Student: What surface does this binder cover?

Tutor: A largely hydrophobic patch of loops, with neighbouring strands and helices, on a lipocalin/cytosolic fatty-acid binding domain-containing protein from Baetidae. All structures here are computed, and changes in binding reflect a model's assessment of each interface rather than measurements.

Student: The target sequence is: MSSYCYLLLLLATFSAVVTAQRPSFGRCPSMNNLPAVELHKLKGQWYEVERSFYMFELHRKCIGVYIQPQGKVAKLTTTFKNRITDNTGTDEATATQYGNNSPKLRVIVEGSMSDPIRRALPGSGDYYVLATDYDNYAVIYSCSNMASLLHADLVWVLSRERELSPKFRVDIYDAMIKHGLKSDILTLTNQKSCS

The starting minibinder is: LNLKDLFYLFEFAMAFVMMAVDDEEELVRAFERFLDEFLRDLRRVAREIGDRNAEERERRYRDDFRVSFPVMLEQRRRRRERER

Structure prediction before any mutation:
Amino acid sequence: MSSYCYLLLLLATFSAVVTAQRPSFGRCPSMNNLPAVELHKLKGQWYEVERSFYMFELHRKCIGVYIQPQGKVAKLTTTFKNRITDNTGTDEATATQYGNNSPKLRVIVEGSMSDPIRRALPGSGDYYVLATDYDNYAVIYSCSNMASLLHADLVWVLSRERELSPKFRVDIYDAMIKHGLKSDILTLTNQKSCS
Amino acid sequence: LNLKDLFYLFEFAMAFVMMAVDDEEELVRAFERFLDEFLRDLRRVAREIGDRNAEERERRYRDDFRVSFPVMLEQRRRRRERER
Repeated sequence: MSSYCYLLLLLATFSAVVTAQRPSFGRCPSMNNLPAVELHKLKGQWYEVERSFYMFELHRKCIGVYIQPQGKVAKLTTTFKNRITDNTGTDEATATQYGNNSPKLRVIVEGSMSDPIRRALPGSGDYYVLATDYDNYAVIYSCSNMASLLHADLVWVLSRERELSPKFRVDIYDAMIKHGLKSDILTLTNQKSCS
Repeated sequence: LNLKDLFYLFEFAMAFVMMAVDDEEELVRAFERFLDEFLRDLRRVAREIGDRNAEERERRYRDDFRVSFPVMLEQRRRRRERER
């Protein structure tokens, strides 16, 4: 069991270089030079319109996040539909700013589990607001270390509307490039027929 | 060996077989094997740390990944066509 995991890690790094945009060598980068974020201005409804590859969302469509800030803490309510059954689902999480107006947030998925379990579930972790105009778009980055060898970069593009106006794409992609993220890792999230 | 590492090991194992194995029937069998191993390990670690919802979460991931796997195959087909 354990020894074949090491073999898979080595082979996965070769595979990631050839076929996929993840994982990457090294530890998660430090995100510097990010503008301050006023959490209260992110209040309300957002829709995921683009994201990087994320295995835990491939079965979902019509993904939305409702943000309810109170001070440095915000309740996040994610809504979605199952791509096949069309059934609606929801997930809840709590986001906490690391400091006053910090662009870095600690997100913990909510549930009836203990803290160690909740922190380990997909969706929990550190998130960075790379760029936002509060009224139209937000670019969200997350990174997870795997041992001391590899990391995975994740990006979400949120919009106040289910369809992102093309005029914001330049600003979004420029923000990503500024931090070493290529826009070609993004795929469109299905926001059609969501009502 | 923590819970978060199990999620990454499964993801890395799938990335490897999606690259290394050409035959889609072999990919389906590998997916089912790795999914079963992953969920078994997830349940074991969750029990060691007192997670009371481990069995329900196992069922959700199994169902979710079975919906996701065809999407992964389609994305693989598109990548291979671009690389020719």

That is our first template, meaning the best design so far. How's binding affected by mutating binder Phe7 to Trp?

Tutor: Negatively, the model predicts. Phe7, in helix 1, rests against target Phe56 and Pro122. The variant has no reliable placement, so crowding by the larger ring is only a guess.

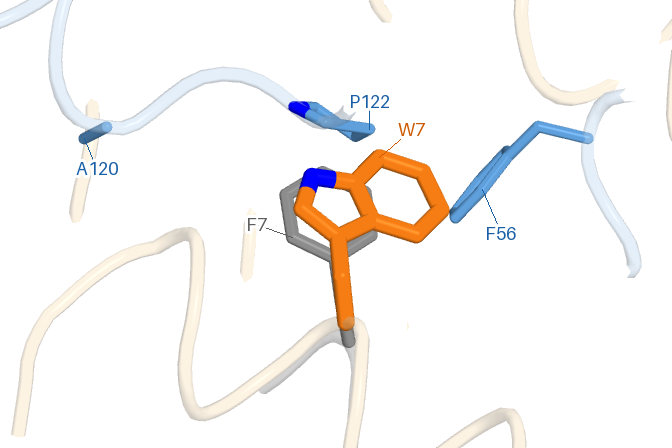
Phe7 to Trp near target Phe56, Ala120 and Pro122, with the old side chain gray, the new orange and target residues blue. Each close-up shows one of several predicted models, with close polar atoms joined by dashes; the text goes by what most predictions agree on, which may be fewer bonds.

Student: What do Phe12 to Tyr and Ala13 to Pro do to the strength of the complex?

Tutor: They are predicted to weaken it, leaving the pose uncertain. Phe12 lies against target Leu9, Pro23, Met146 and Leu150, while Ala13 has no consistent partner. Proline could disrupt helix 1, or the hydroxyl could suit those greasy neighbours poorly.

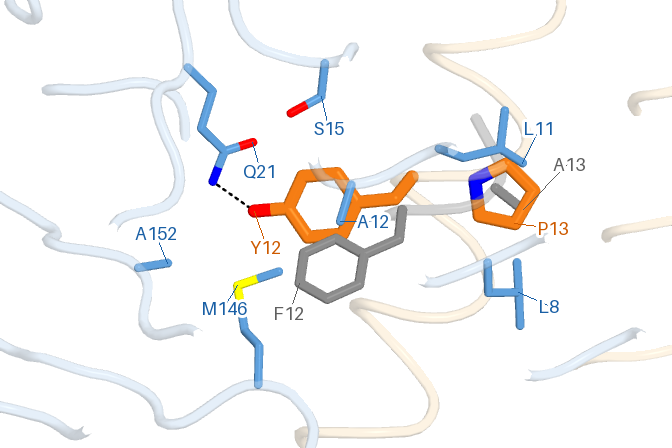
Phe12 to Tyr and Ala13 to Pro near target Leu11, Gln21 and Met146.

Student: Might Phe7 to Ala with Tyr8 to Leu make this a weaker binder?

Tutor: Not weaker, just equivalent in the predictions. Ala7 still touches target Phe56 and Pro122. Leu8 keeps target Met146 but loses tyrosine's hydrogen bond to Ser144. New hydrogen bonds from binder Lys4 and Glu11 to the target backbone may compensate.

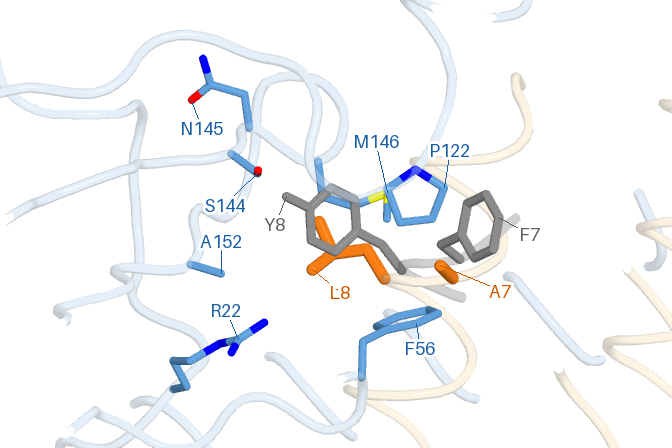
Phe7 to Ala and Tyr8 to Leu near target Phe56, Pro122 and Met146.

Student: How's binding affected by Ala15 to His?

Tutor: It isn't, really, as modelled. This helix 1 position goes from grazing target Ser15 to grazing Arg22, gaining no firm contact.

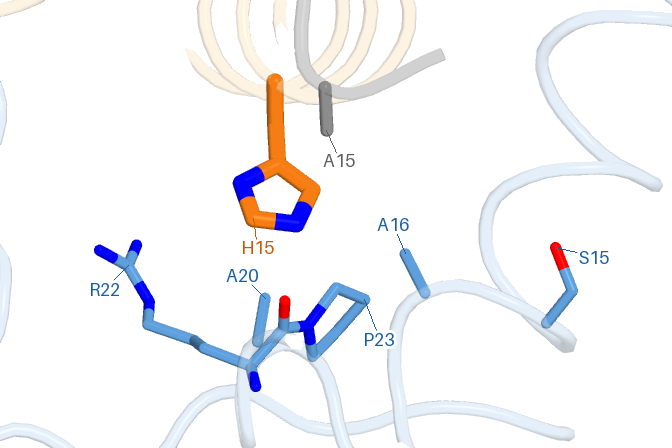
Ala15 to His near target Ser15 and Arg22.

Student: What do Phe16 to Tyr and Arg57 to Met do to the complex?

Tutor: They strengthen it in the model, giving a new template. Tyr16 keeps target Leu11 and adds Ala12. In helix 3, Arg57 only brushes target Met113, Ile117 and Leu121, whereas Met57 settles against Ile117. An uncharged chain plausibly suits that hydrophobic patch, though either mutation could be responsible.

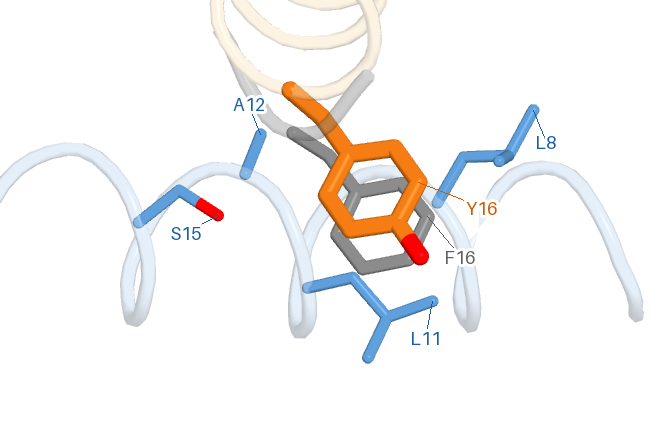
Phe16 to Tyr near target Leu11 and Ala12.

Student: I wonder whether Glu11 to Asn with Ala15 to His weakens binding.

Tutor: It is predicted to be much stronger, in fact, and both are kept. Glu11 leans on target Met55; Asn11 hydrogen-bonds to that residue's backbone and touches Phe53. Position 15, previously unengaged, now meets target Ala20, Gln21 and Phe53, hydrogen-bonding to Gln21's backbone. Since His15 alone changes little on the earlier template, it may need the shorter, neutral Asn11 nearby.

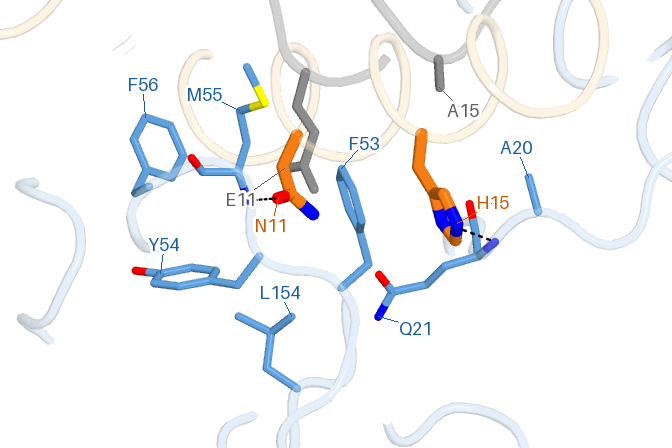
Glu11 to Asn and Ala15 to His near target Gln21, Phe53 and Met55.

Student: How's binding affected by Phe69 to Leu?

Tutor: Positively, by prediction, so Leu69 joins the template. Neither side chain steadily touches the target. However, binder Val67 gains target Asn82 and binder Val71 gains target Leu58, suggesting that helix 3 sits differently.

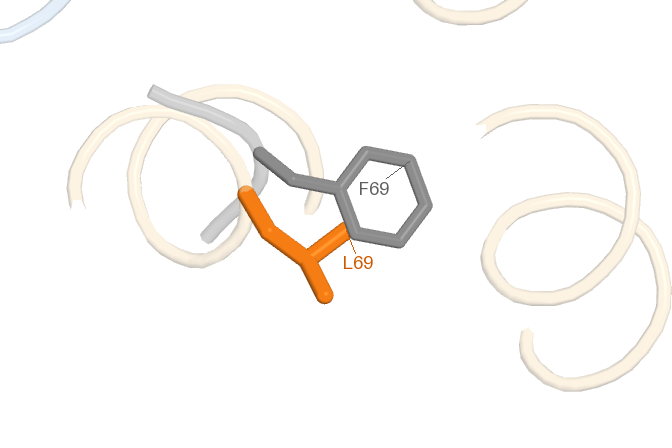
Phe69 to Leu, with no target residue close enough to draw.

Student: What do Leu9 to Phe, Phe10 to Met and Phe65 to Glu do to the complex?

Tutor: They greatly weaken it in the model, which finds no dependable pose. Leu9 contacts target Tyr6, Leu10 and Met146, and both phenylalanines cover target Met55 and Phe56. Burying a charge there is probably costly, but Glu65 isn't tested alone.

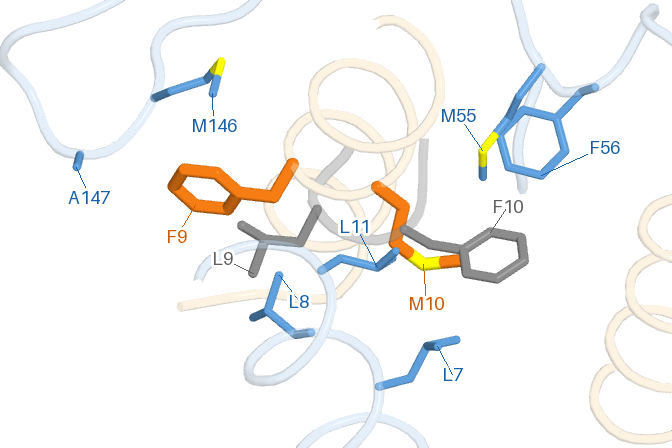
Leu9 to Phe and Phe10 to Met near target Met55, Phe56 and Met146.

Student: Do Tyr8 to Leu, Phe65 to Leu and Val67 to Asp make it a weaker binder?

Tutor: Stronger, according to the prediction, and all three enter the template. Leu8 keeps target Met146 and Ala152 while releasing Ser144 and Leu154. Leu65 still covers target Met55 and Phe56, so a ring seems unnecessary there. Asp67 keeps target Ile84, leaves His59 and turns a simple contact with Asn82 into a hydrogen bond. The credit can't be divided.

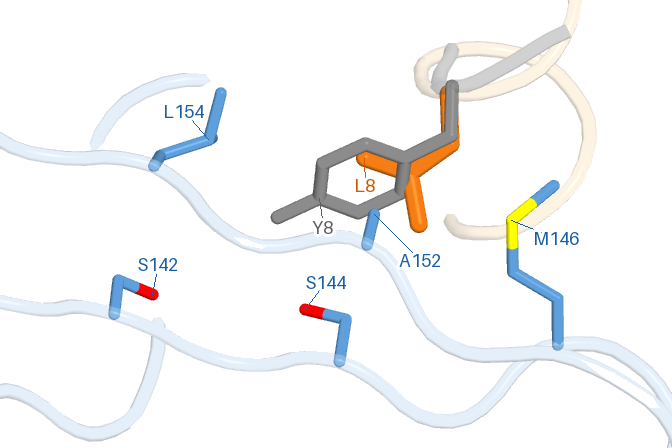
Tyr8 to Leu near target Met146 and Ala152.

Student: How's binding affected by Met72 to Leu?

Tutor: Negatively, in the model. This helix 3 position keeps target Leu58 and adds Phe53, but binder Leu8 loses target Ala152 and binder His15 loses target Ala20. The branched side chain may nudge helix 1 out of place.

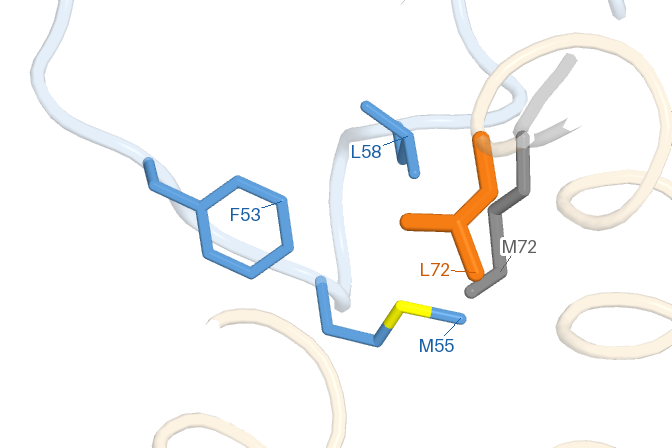
Met72 to Leu near target Phe53, Met55 and Leu58.

Student: What do Asp5 to His and Pro70 to Ile do to the complex?

Tutor: They are expected to weaken it. Where Asp5 skims the target, His5 hydrogen-bonds to Asn145's backbone and touches Met146. Ile70, like proline, contacts target Ile84. Yet binder Phe10 and Phe38 both lose target Phe56, which may outweigh the gains.

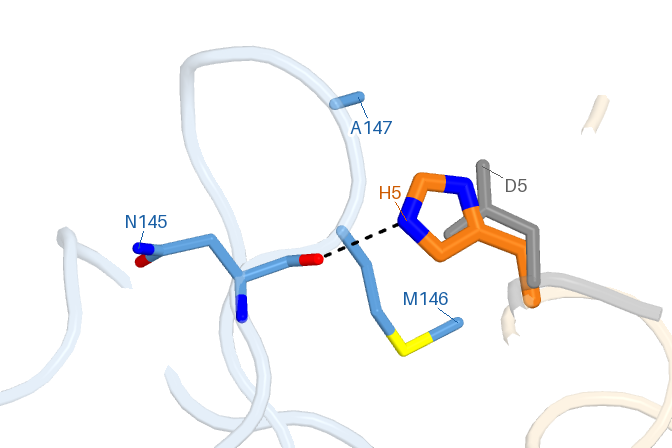
Asp5 to His near target Asn145, Met146 and Ala147.

Student: Could you tell me whether Ile49 to Ala weakens binding?

Tutor: Predicted binding is equivalent. This helix 2 position loses target Pro116 but keeps Ile117, so its bulk appears dispensable.

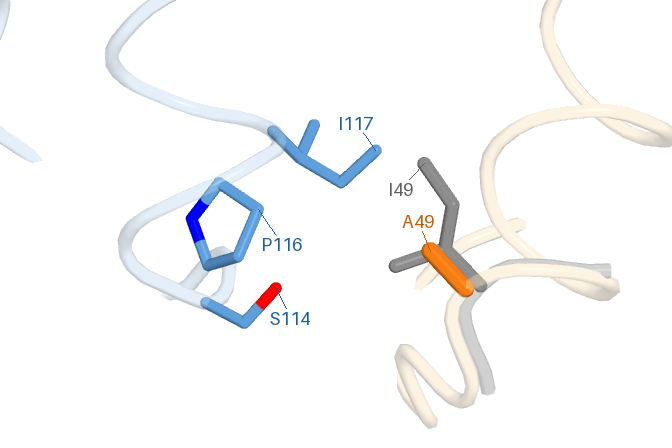
Ile49 to Ala near target Pro116 and Ile117.

Student: How's binding affected by Leu8 to Phe, Met14 to Trp and Met57 to Ser?

Tutor: Very negatively, the model says. Phe8 adds target Tyr54, Ser144 and Leu154, and Trp14 retains target Met55. But Ser57 loses target Ile117, as does binder Leu3, while binder Phe7 loses target Ala120 and Leu121. Loosening along that hydrophobic stretch may be the cost, though no single mutation can be blamed.

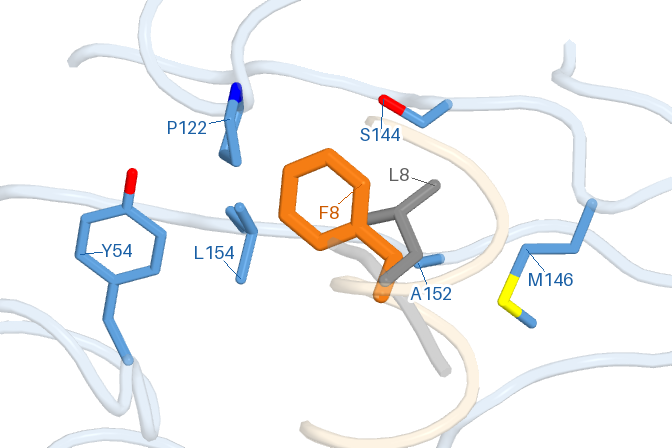
Leu8 to Phe near target Tyr54, Met146 and Leu154.

Student: What does Leu42 to Phe do to the complex?

Tutor: Nothing notable is predicted. Leu42, in helix 2, has no steady target partner. The ring just reaches target Met113, Ile117 and Leu121, while binder Met57 loses Ile117, perhaps an even trade.

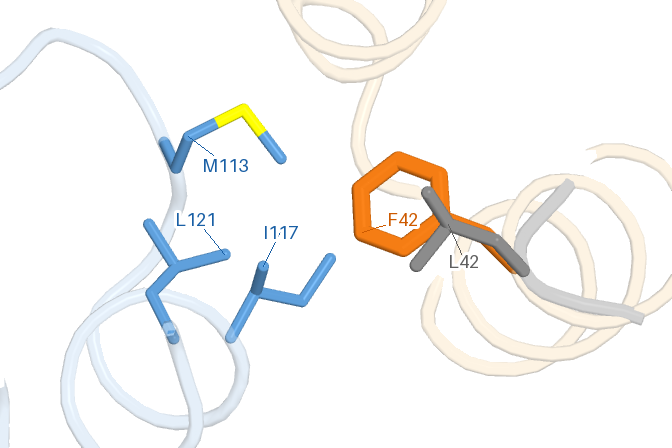
Leu42 to Phe near target Met113, Ile117 and Leu121.

Student: Does Asp5 to His by itself make a weaker binder?

Tutor: No, an equivalent one, as computed. His5 again engages target Asn145 and Met146, without evident benefit. That points to Pro70 to Ile, alone or in combination, as the earlier pair's problem.

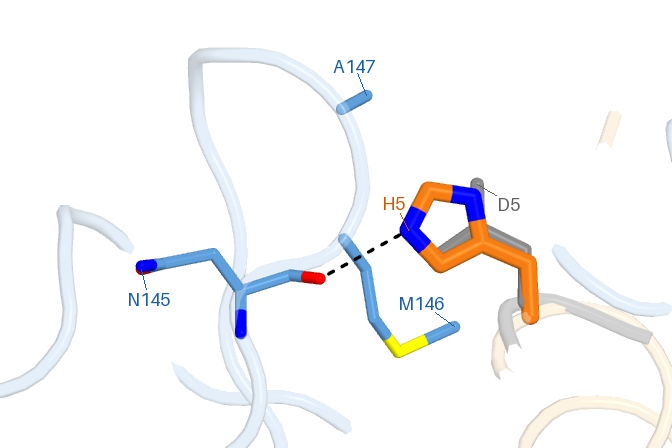
Asp5 to His near target Asn145 and Met146.

Student: How's binding affected by Asp5 to Asn, Leu9 to Met and Phe38 to Trp?

Tutor: Hardly at all, in the prediction. Asn5 stays peripheral, and Met9 loses target Tyr4 and only grazes Met146. Trp38, in helix 2, adds target Pro122 to Phe56, but binder Tyr61 loses Phe56. These shifts may cancel.

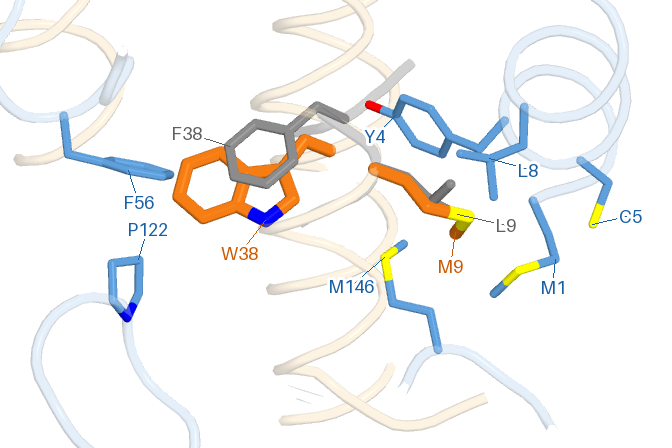
Leu9 to Met and Phe38 to Trp near target Tyr4, Phe56, Pro122 and Met146.

Student: What do Asp41 to Phe and Ser68 to Leu do to the complex?

Tutor: They weaken it sharply in the model. Asp41 brushes target Tyr4, while Phe41 finds no stable partner. Leu68 adds target Met55 and His59 to serine's Leu58 contact, but binder Tyr61 loses target Phe56 and binder Leu3 loses target Ile117. Leucine might wedge the surfaces apart, or the helix 2 mutation might be responsible.

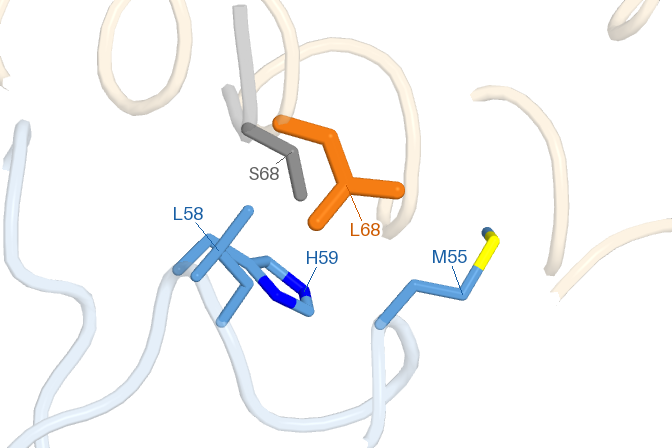
Ser68 to Leu near target Met55, Leu58 and His59.

Student: Which design comes out best overall?

Tutor: The template carrying Leu8, Asn11, His15, Tyr16, Met57, Leu65, Asp67 and Leu69. Its interface is modelled confidently, with predicted binding far better than the start's.

Its sequence is: LNLKDLFLLFNFAMHYVMMAVDDEEELVRAFERFLDEFLRDLRRVAREIGDRNAEEMERRYRDDLRDSLPVMLEQRRRRRERER

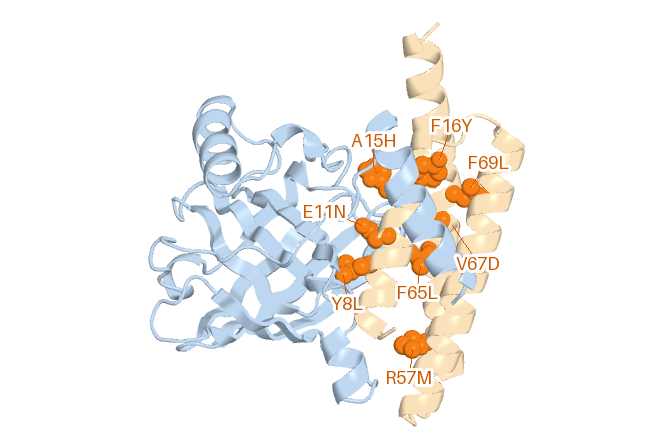
The whole final complex, target pale blue and binder pale orange, with side chains that differ from the start as orange spheres.

Student: So what does this target want from a binder?

Tutor: The predictions favor hydrophobic cover for target Met55 and Phe56, supplied by binder Phe7, Phe10, Phe38, Tyr61 and Leu65. Binder Leu8 and Phe12 cover target Met146 and Ala152, and binder Met57 meets target Met113 and Ile117. Polar groups are favored where they find partners: binder Asn11 and His15 with the backbone of target Met55 and Gln21, and binder Asp67 with target Asn82.

They disfavor Trp7 and Leu72 individually. Less certainly, since these come with other mutations, they argue against Pro13, Ser57, Glu65, Leu68 and Ile70. Extra contacts at the rim, as with His5, bring little predicted gain.